# Substitutions in a minibinder against a Bacteroidota HTH lysR-type domain-containing protein

Target sequence: MKDLLRPDLTFRLTGRLWVESADDRFMGIGRLELLRQIQQHGSISKAAQEMGMSYKRAWDLVSSLNAQGSRPLVLTQTGGKRGGGTVVTPEGEALIAEFEALQTRFQAFMAAEAARLF

Starting binder sequence: MKELLERIRREAVRRVVKRVAEEKGKVLSVSVFAGADLDRERGVVEFLLRIVVDTENGRRRIKVERTVEVPEEEVEEALRVAELFDGKIVQLYQ

A model of the two together, with the target as the first chain:
Amino acid sequence: MKDLLRPDLTFRLTGRLWVESADDRFMGIGRLELLRQIQQHGSISKAAQEMGMSYKRAWDLVSSLNAQGSRPLVLTQTGGKRGGGTVVTPEGEALIAEFEALQTRFQAFMAAEAARLF
Amino acid sequence: MKELLERIRREAVRRVVKRVAEEKGKVLSVSVFAGADLDRERGVVEFLLRIVVDTENGRRRIKVERTVEVPEEEVEEALRVAELFDGKIVQLYQ
């Protein structure tokens, strides 16, 4: 590929990884970040504010995740050690870990391919 | 405000379930994922529902959005109630 490219330009390989079902997109880097923010702040509303996205958009992403998971990934608790709040469930934590590992392998793959292409 | 939002949810679920049953047959389960957010500048609570209906002949997912006006003297209650519904899951028909 290098001999097909202008030598005075800089090229990079980019890509975006999604896990999708037949119904919808399920998991990607933006949804991963949203789950992390919910985990940190205990609230979809606060997570949305931190990410500069509307509440409606953040809620829609979470509702999509919950609709496609085998069990809820995010839910609101009405009591407990911290009182009420929105939490990422153990299933949601497992999803975060799995996707982070997949994302790392994907980035490593792209870096290796870029070294061969450019 | 809590009772109003719960009435809105129940009525929305009733309408959706009736429609889905007519189109897809016997309903096996219904779940609802709720959201609520106080928009202070507009003086409203945005109330959001995703209703998932499983039937013998497939699954339907319906979003319902409503706005509820909030008088100034009720803003603190509205904030507390919105937090109760932010991410609330209700499982119906199992």

Every structure and binding outcome here comes from computation rather than experiment.

## G35I

The first variant puts isoleucine at binder G35, a first-strand position that only grazes target Y55 and W59. Predicted binding is far weaker, and the binder can no longer be placed reliably. There is probably no room for a side chain between the strand and these aromatic rings.

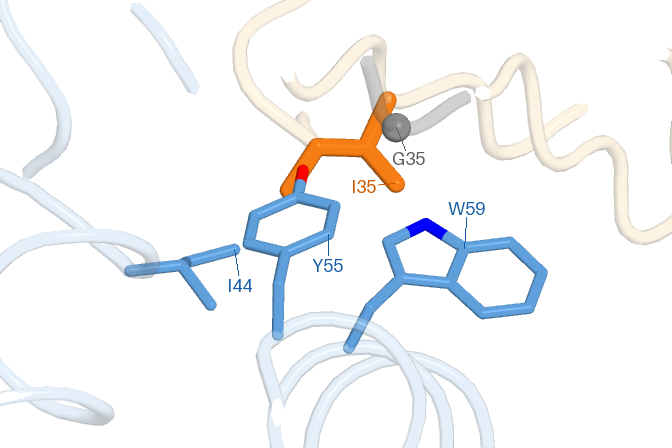
G35I is overlaid on the parent's pose near target I44, Y55 and W59, with the old side chain gray, the new one orange and target residues blue. These views use one predicted model apiece and draw its polar contacts as dashes; a bond that most other predictions lack is treated as absent in the text.

## D37E

Further along that strand, D37 hydrogen bonds to target S45 and rests against Y55. Lengthening it to glutamate is predicted to be tolerated, with no real gain, so the parent stays. E37 keeps the Y55 contact but loses the hydrogen bond. Elsewhere, binder R59 bonds to the backbone of target A67, and binder R61 pairs with target D23. Either these compensate or the S45 bond matters little.

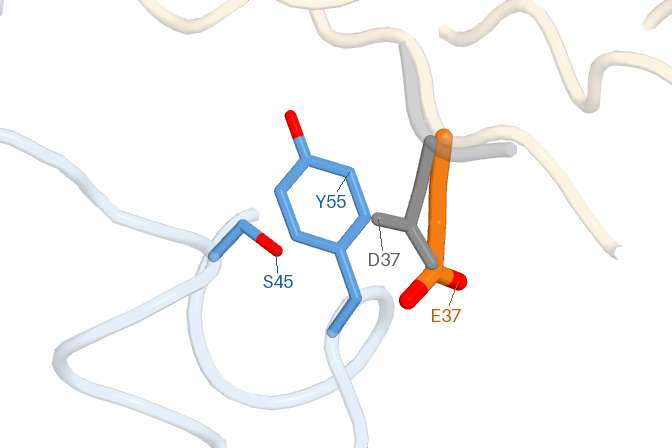
D37E is shown with target S45 and Y55.

## F33L

Leucine replaces F33, whose ring extends from the first strand onto target helix residues W59, V62 and S63. The predicted effect is strongly negative. No dependable bound arrangement emerges, suggesting that the smaller leucine covers this patch less well than a broad aromatic ring.

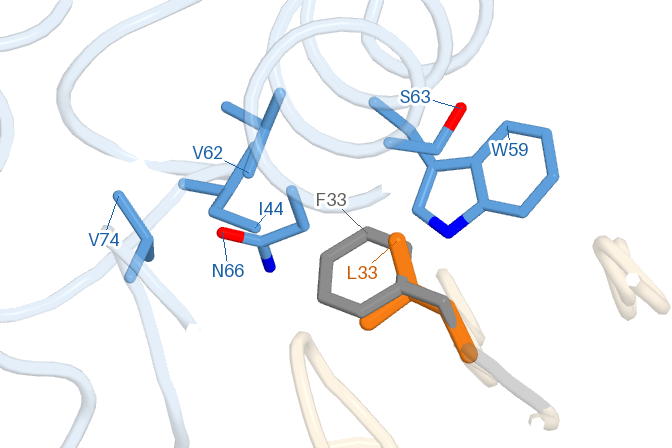
F33L is overlaid on the parent's pose among target I44, W59, V62, S63, N66 and V74.

## E65K

E65, on the binder's third strand, lies against target K56 and forms a salt bridge with it. Reversing its charge with lysine is predicted to be severely damaging. The complex is too uncertain to read contacts from, but the likely cause is that an attractive pair becomes a repulsive one.

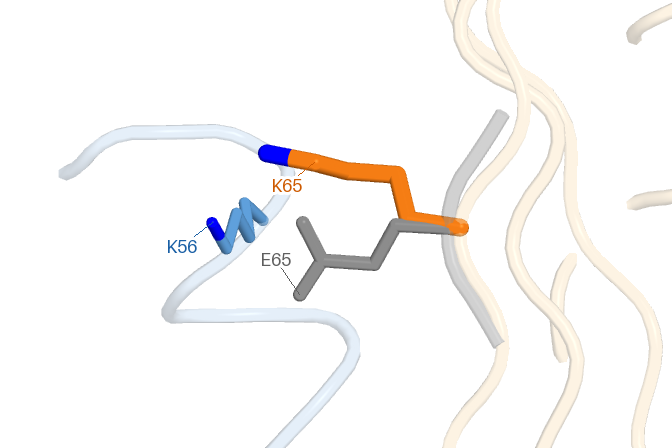
E65K is overlaid on the parent's pose beside target K56.

## K63A

On the same strand, alanine replaces K63, the salt-bridge partner of target D60. Predicted binding is essentially unchanged, and the parent keeps lysine. A63 makes no consistent target contact, and binder R50 stops packing against target S63. This charge pair seems dispensable, perhaps because water solvates the separated charges about as well.

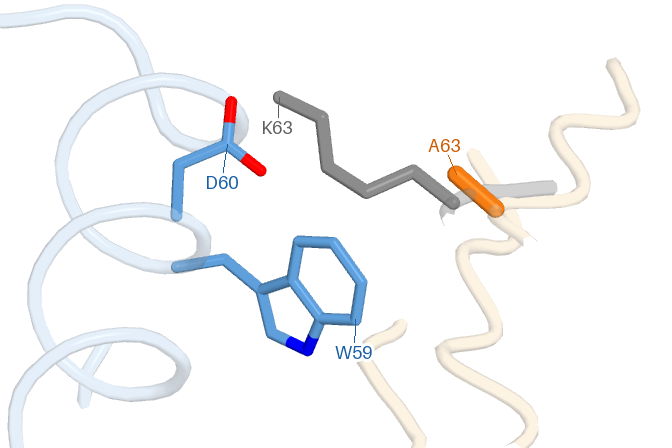
K63A is shown with target W59 and D60.

## I89Y

I89, on the binder's fourth strand, meets the nonpolar target residues P72 and L75. A tyrosine here is predicted to be advantageous, and I89Y becomes the parent. Y89 touches the same residues, plausibly covering them more fully with its flat ring. Binder F33 also gains contact with target I44, and binder R59 bonds to the backbone of target A67, so a small shift in seating may contribute.

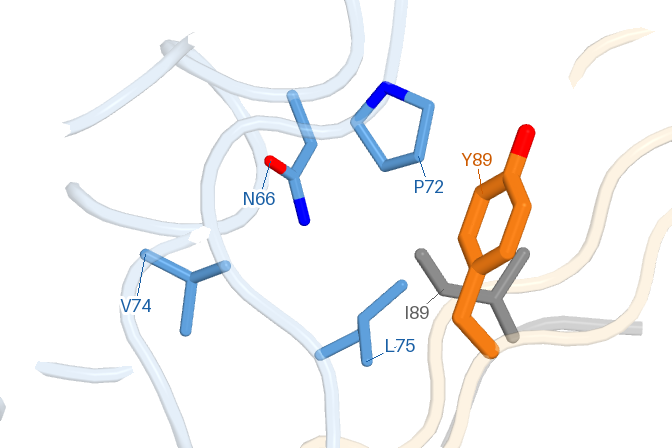
I89Y is shown with target N66, P72, V74 and L75.

## G35S

This variant places serine at binder G35, which still brushes target Y55 and W59. The predicted effect is large and negative, leaving no trustworthy docking. Since small, polar serine fares as badly as bulky isoleucine, the position probably needs glycine's lack of a side chain or its backbone freedom.

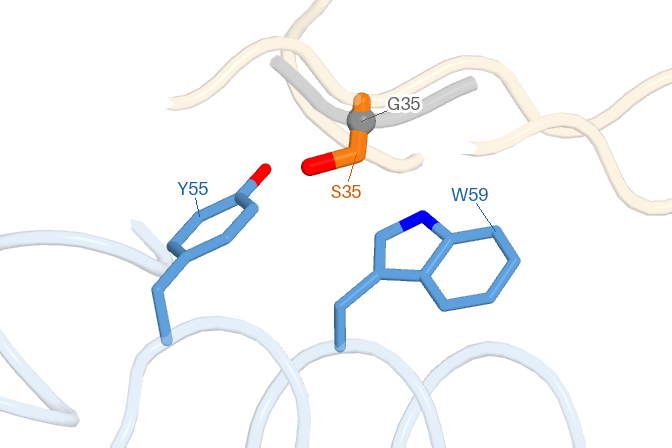
G35S is overlaid on the parent's pose near target Y55 and W59.

## L49M

L49, on the binder's second strand, makes only glancing contact with target W59. Methionine is predicted to be tolerated but brings no advantage and is not kept. M49 is just as marginal to the interface, which likely explains why this hydrophobic swap matters so little.

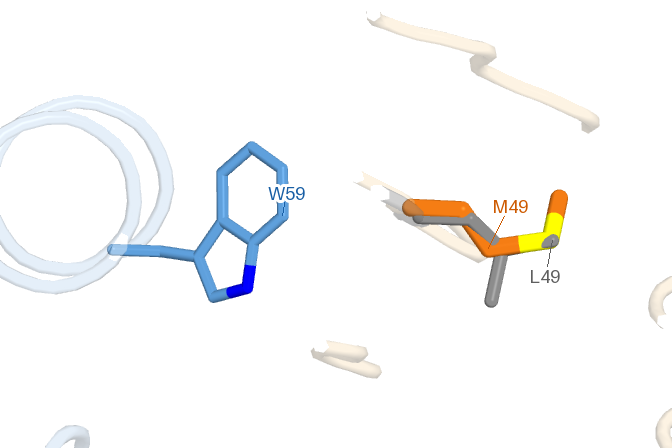
L49M is shown with target W59.

## L48V

Its neighbor L48 nestles against target Y55, K56 and W59. With valine in its place, predicted binding is much weaker. The variant finds no convincing position on the target. Valine is shorter and branches close to the backbone, so it presumably cannot reach across this helix surface.

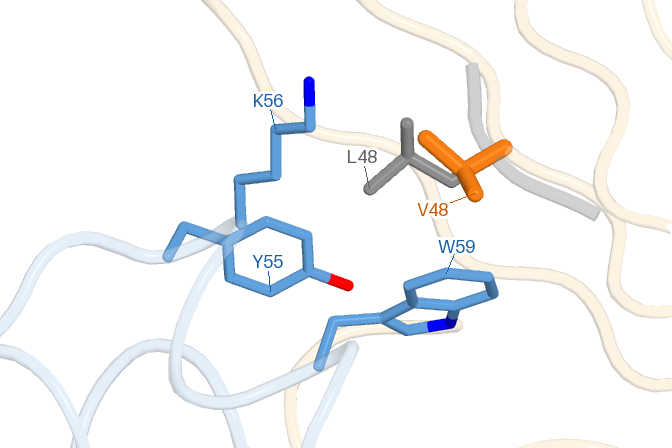
L48V is overlaid on the parent's pose near target Y55, K56 and W59.

## L84R

Arginine replaces L84, which sits in the binder's second helix and skims target T76. The predicted effect is neutral, so leucine stays. R84 has no persistent partner, and binder D86 loses a hydrogen bond to target S43. Position 84 appears peripheral enough to accept a charge.

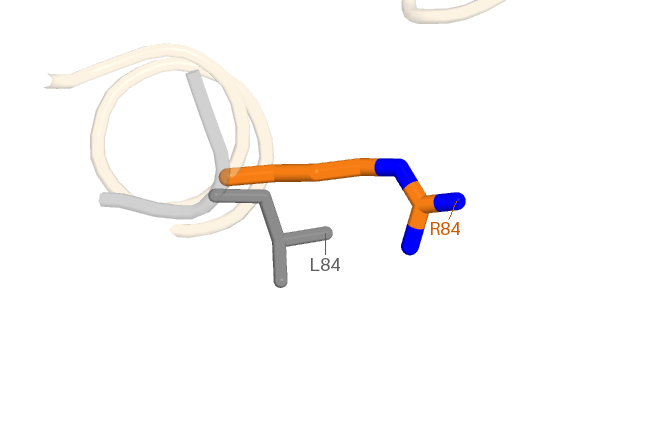
L84R is shown with no target residue close enough to draw.

## R50S

R50, on the binder's second strand, leans on target W59 and S63 and hydrogen bonds to the latter. Shortening it to serine makes predicted binding far stronger, and I89Y/R50S becomes the parent.

S50 still touches W59, while binder R61 takes over hydrogen bonding to S63. Binder G87 loses a hydrogen bond to target T76, though their backbones remain paired. The long arginine may have crowded this region or repelled R61. A residue can make plausible contacts and still be a poor fit.

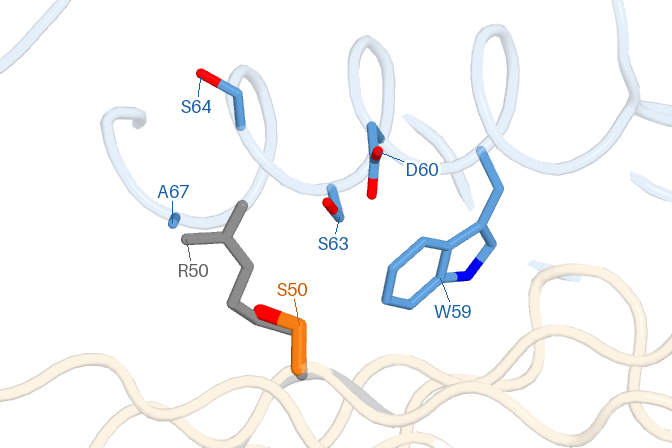
R50S is shown with target W59, D60, S63, S64 and A67.

## D37M

In this parent, binder D37 simply rests against target Y55. Exchanging it for methionine leaves predicted binding about level, and the substitution is not carried forward. M37 keeps that contact, while binder D86 loses its bond to the backbone of target S45. Extra hydrophobic surface here seems to add little.

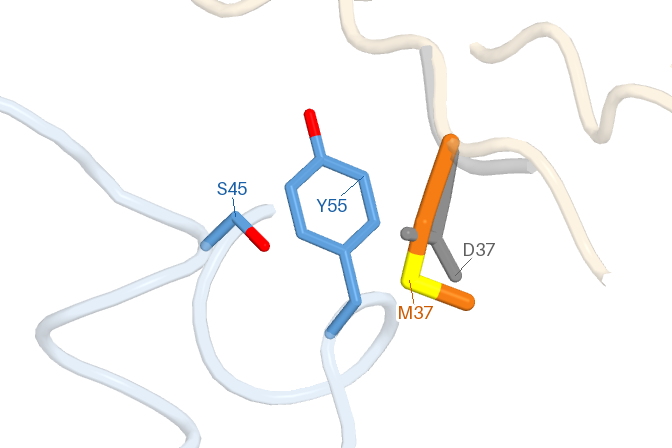
D37M is shown with target S45 and Y55.

## D37K

Next, lysine reverses the charge of binder D37 beside target Y55. It is predicted to be tolerated, and the parent is unchanged. K37 also lies against Y55, binder G87 regains its lost bond to target T76, and binder F33 loses touch with target N66. With acidic, nonpolar and basic residues all comparable, charge appears unimportant here.

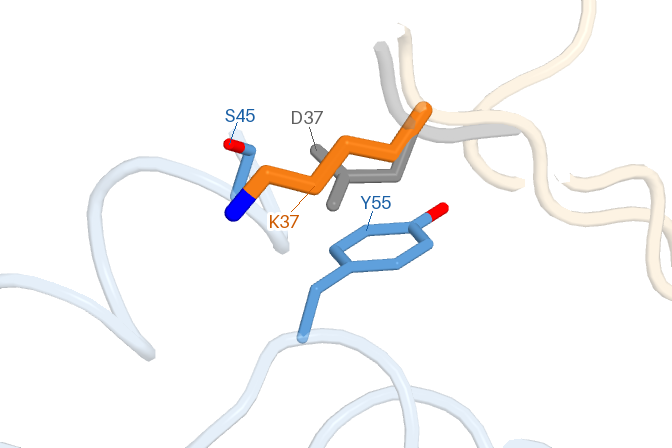
D37K is shown with target S45 and Y55.

## L48Y

Tyrosine replaces binder L48 against target Y55, K56 and W59. Predicted binding hardly moves, so leucine is retained. Y48 reaches the same residues, and binder G87 again recovers its bond to target T76. Taken with valine, this suggests that the position needs sufficient reach but gains nothing from further bulk.

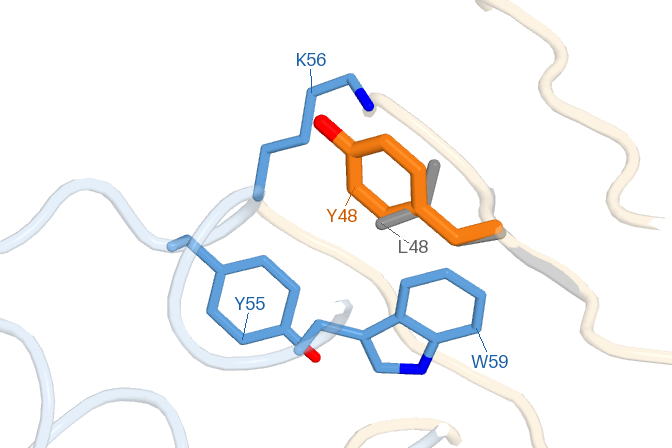
L48Y is shown with target Y55, K56 and W59.

## G87N

G87, on the binder's fourth strand, pairs backbone to backbone with target strand residue T76. Asparagine here is predicted to be highly damaging.

N87 keeps the pairing, adds hydrogen bonds to target T76 and T86, and touches I44, while binder R61 forms a salt bridge with target D60. However, binder F33 loses target I44 and N66, and the backbone of binder A34 loses its bond to target W59. The added side chain may wedge the first strand away, costing more than the new bonds repay.

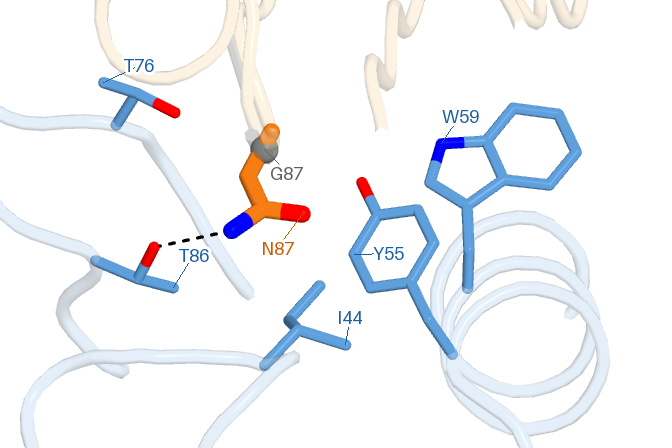
G87N is shown with target I44, Y55, W59, T76 and T86.

## F33L revisited

Leucine again replaces binder F33, which in the current parent spans target I44, W59, V62, S63 and N66. Predicted binding is weaker, and phenylalanine stays. L33 holds W59, V62 and S63 but misses I44 and N66. New contacts from binder R61 to target D60 and S63, and from binder D86 to target I44, do not make up the difference. In both backgrounds, the ring's breadth seems to matter.

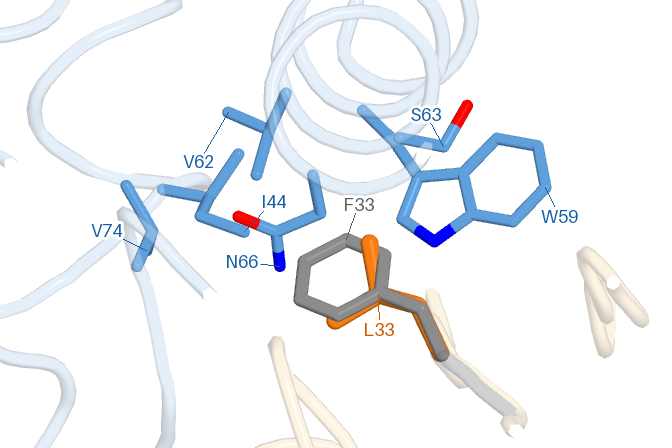
F33L is shown with target I44, W59, V62, S63, N66 and V74.

## I89Y/R50S and the target's preferences

The best design overall is I89Y/R50S, with a confidently modelled interface and far stronger predicted binding than the start.

Final binder sequence: MKELLERIRREAVRRVVKRVAEEKGKVLSVSVFAGADLDRERGVVEFLLSIVVDTENGRRRIKVERTVEVPEEEVEEALRVAELFDGKYVQLYQ

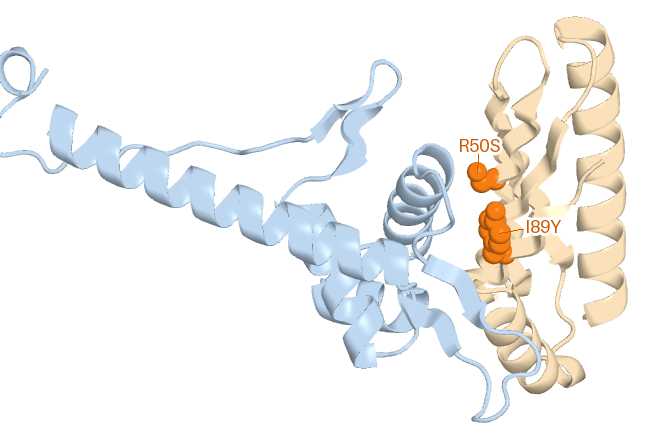
The final complex shows the target in pale blue, the binder in pale orange and the I89Y/R50S side chains as orange spheres.

The predictions favor a binder whose strands lie close against the target helix bearing Y55 and W59. On the binder, that means phenylalanine at 33, glycine at 35, a side chain with the reach of leucine or tyrosine at 48, and small serine rather than arginine at 50. The backbones of binder A34 and A36 hydrogen bond to target W59 and Y55, and an acidic residue at 65 complements target K56.

Nearby, the favored design uses binder D86 to hydrogen bond with target Y55 and the backbone of I44 and S45. It keeps glycine at 87 for pairing with target T76, and places tyrosine at 89 over target P72 and L75.

Binder positions 37, 49, 63 and 84 accept the substitutions tried. The predictions argue against adding side chains at 35 or 87, shrinking those at 33 or 48, or placing a positive charge at 65.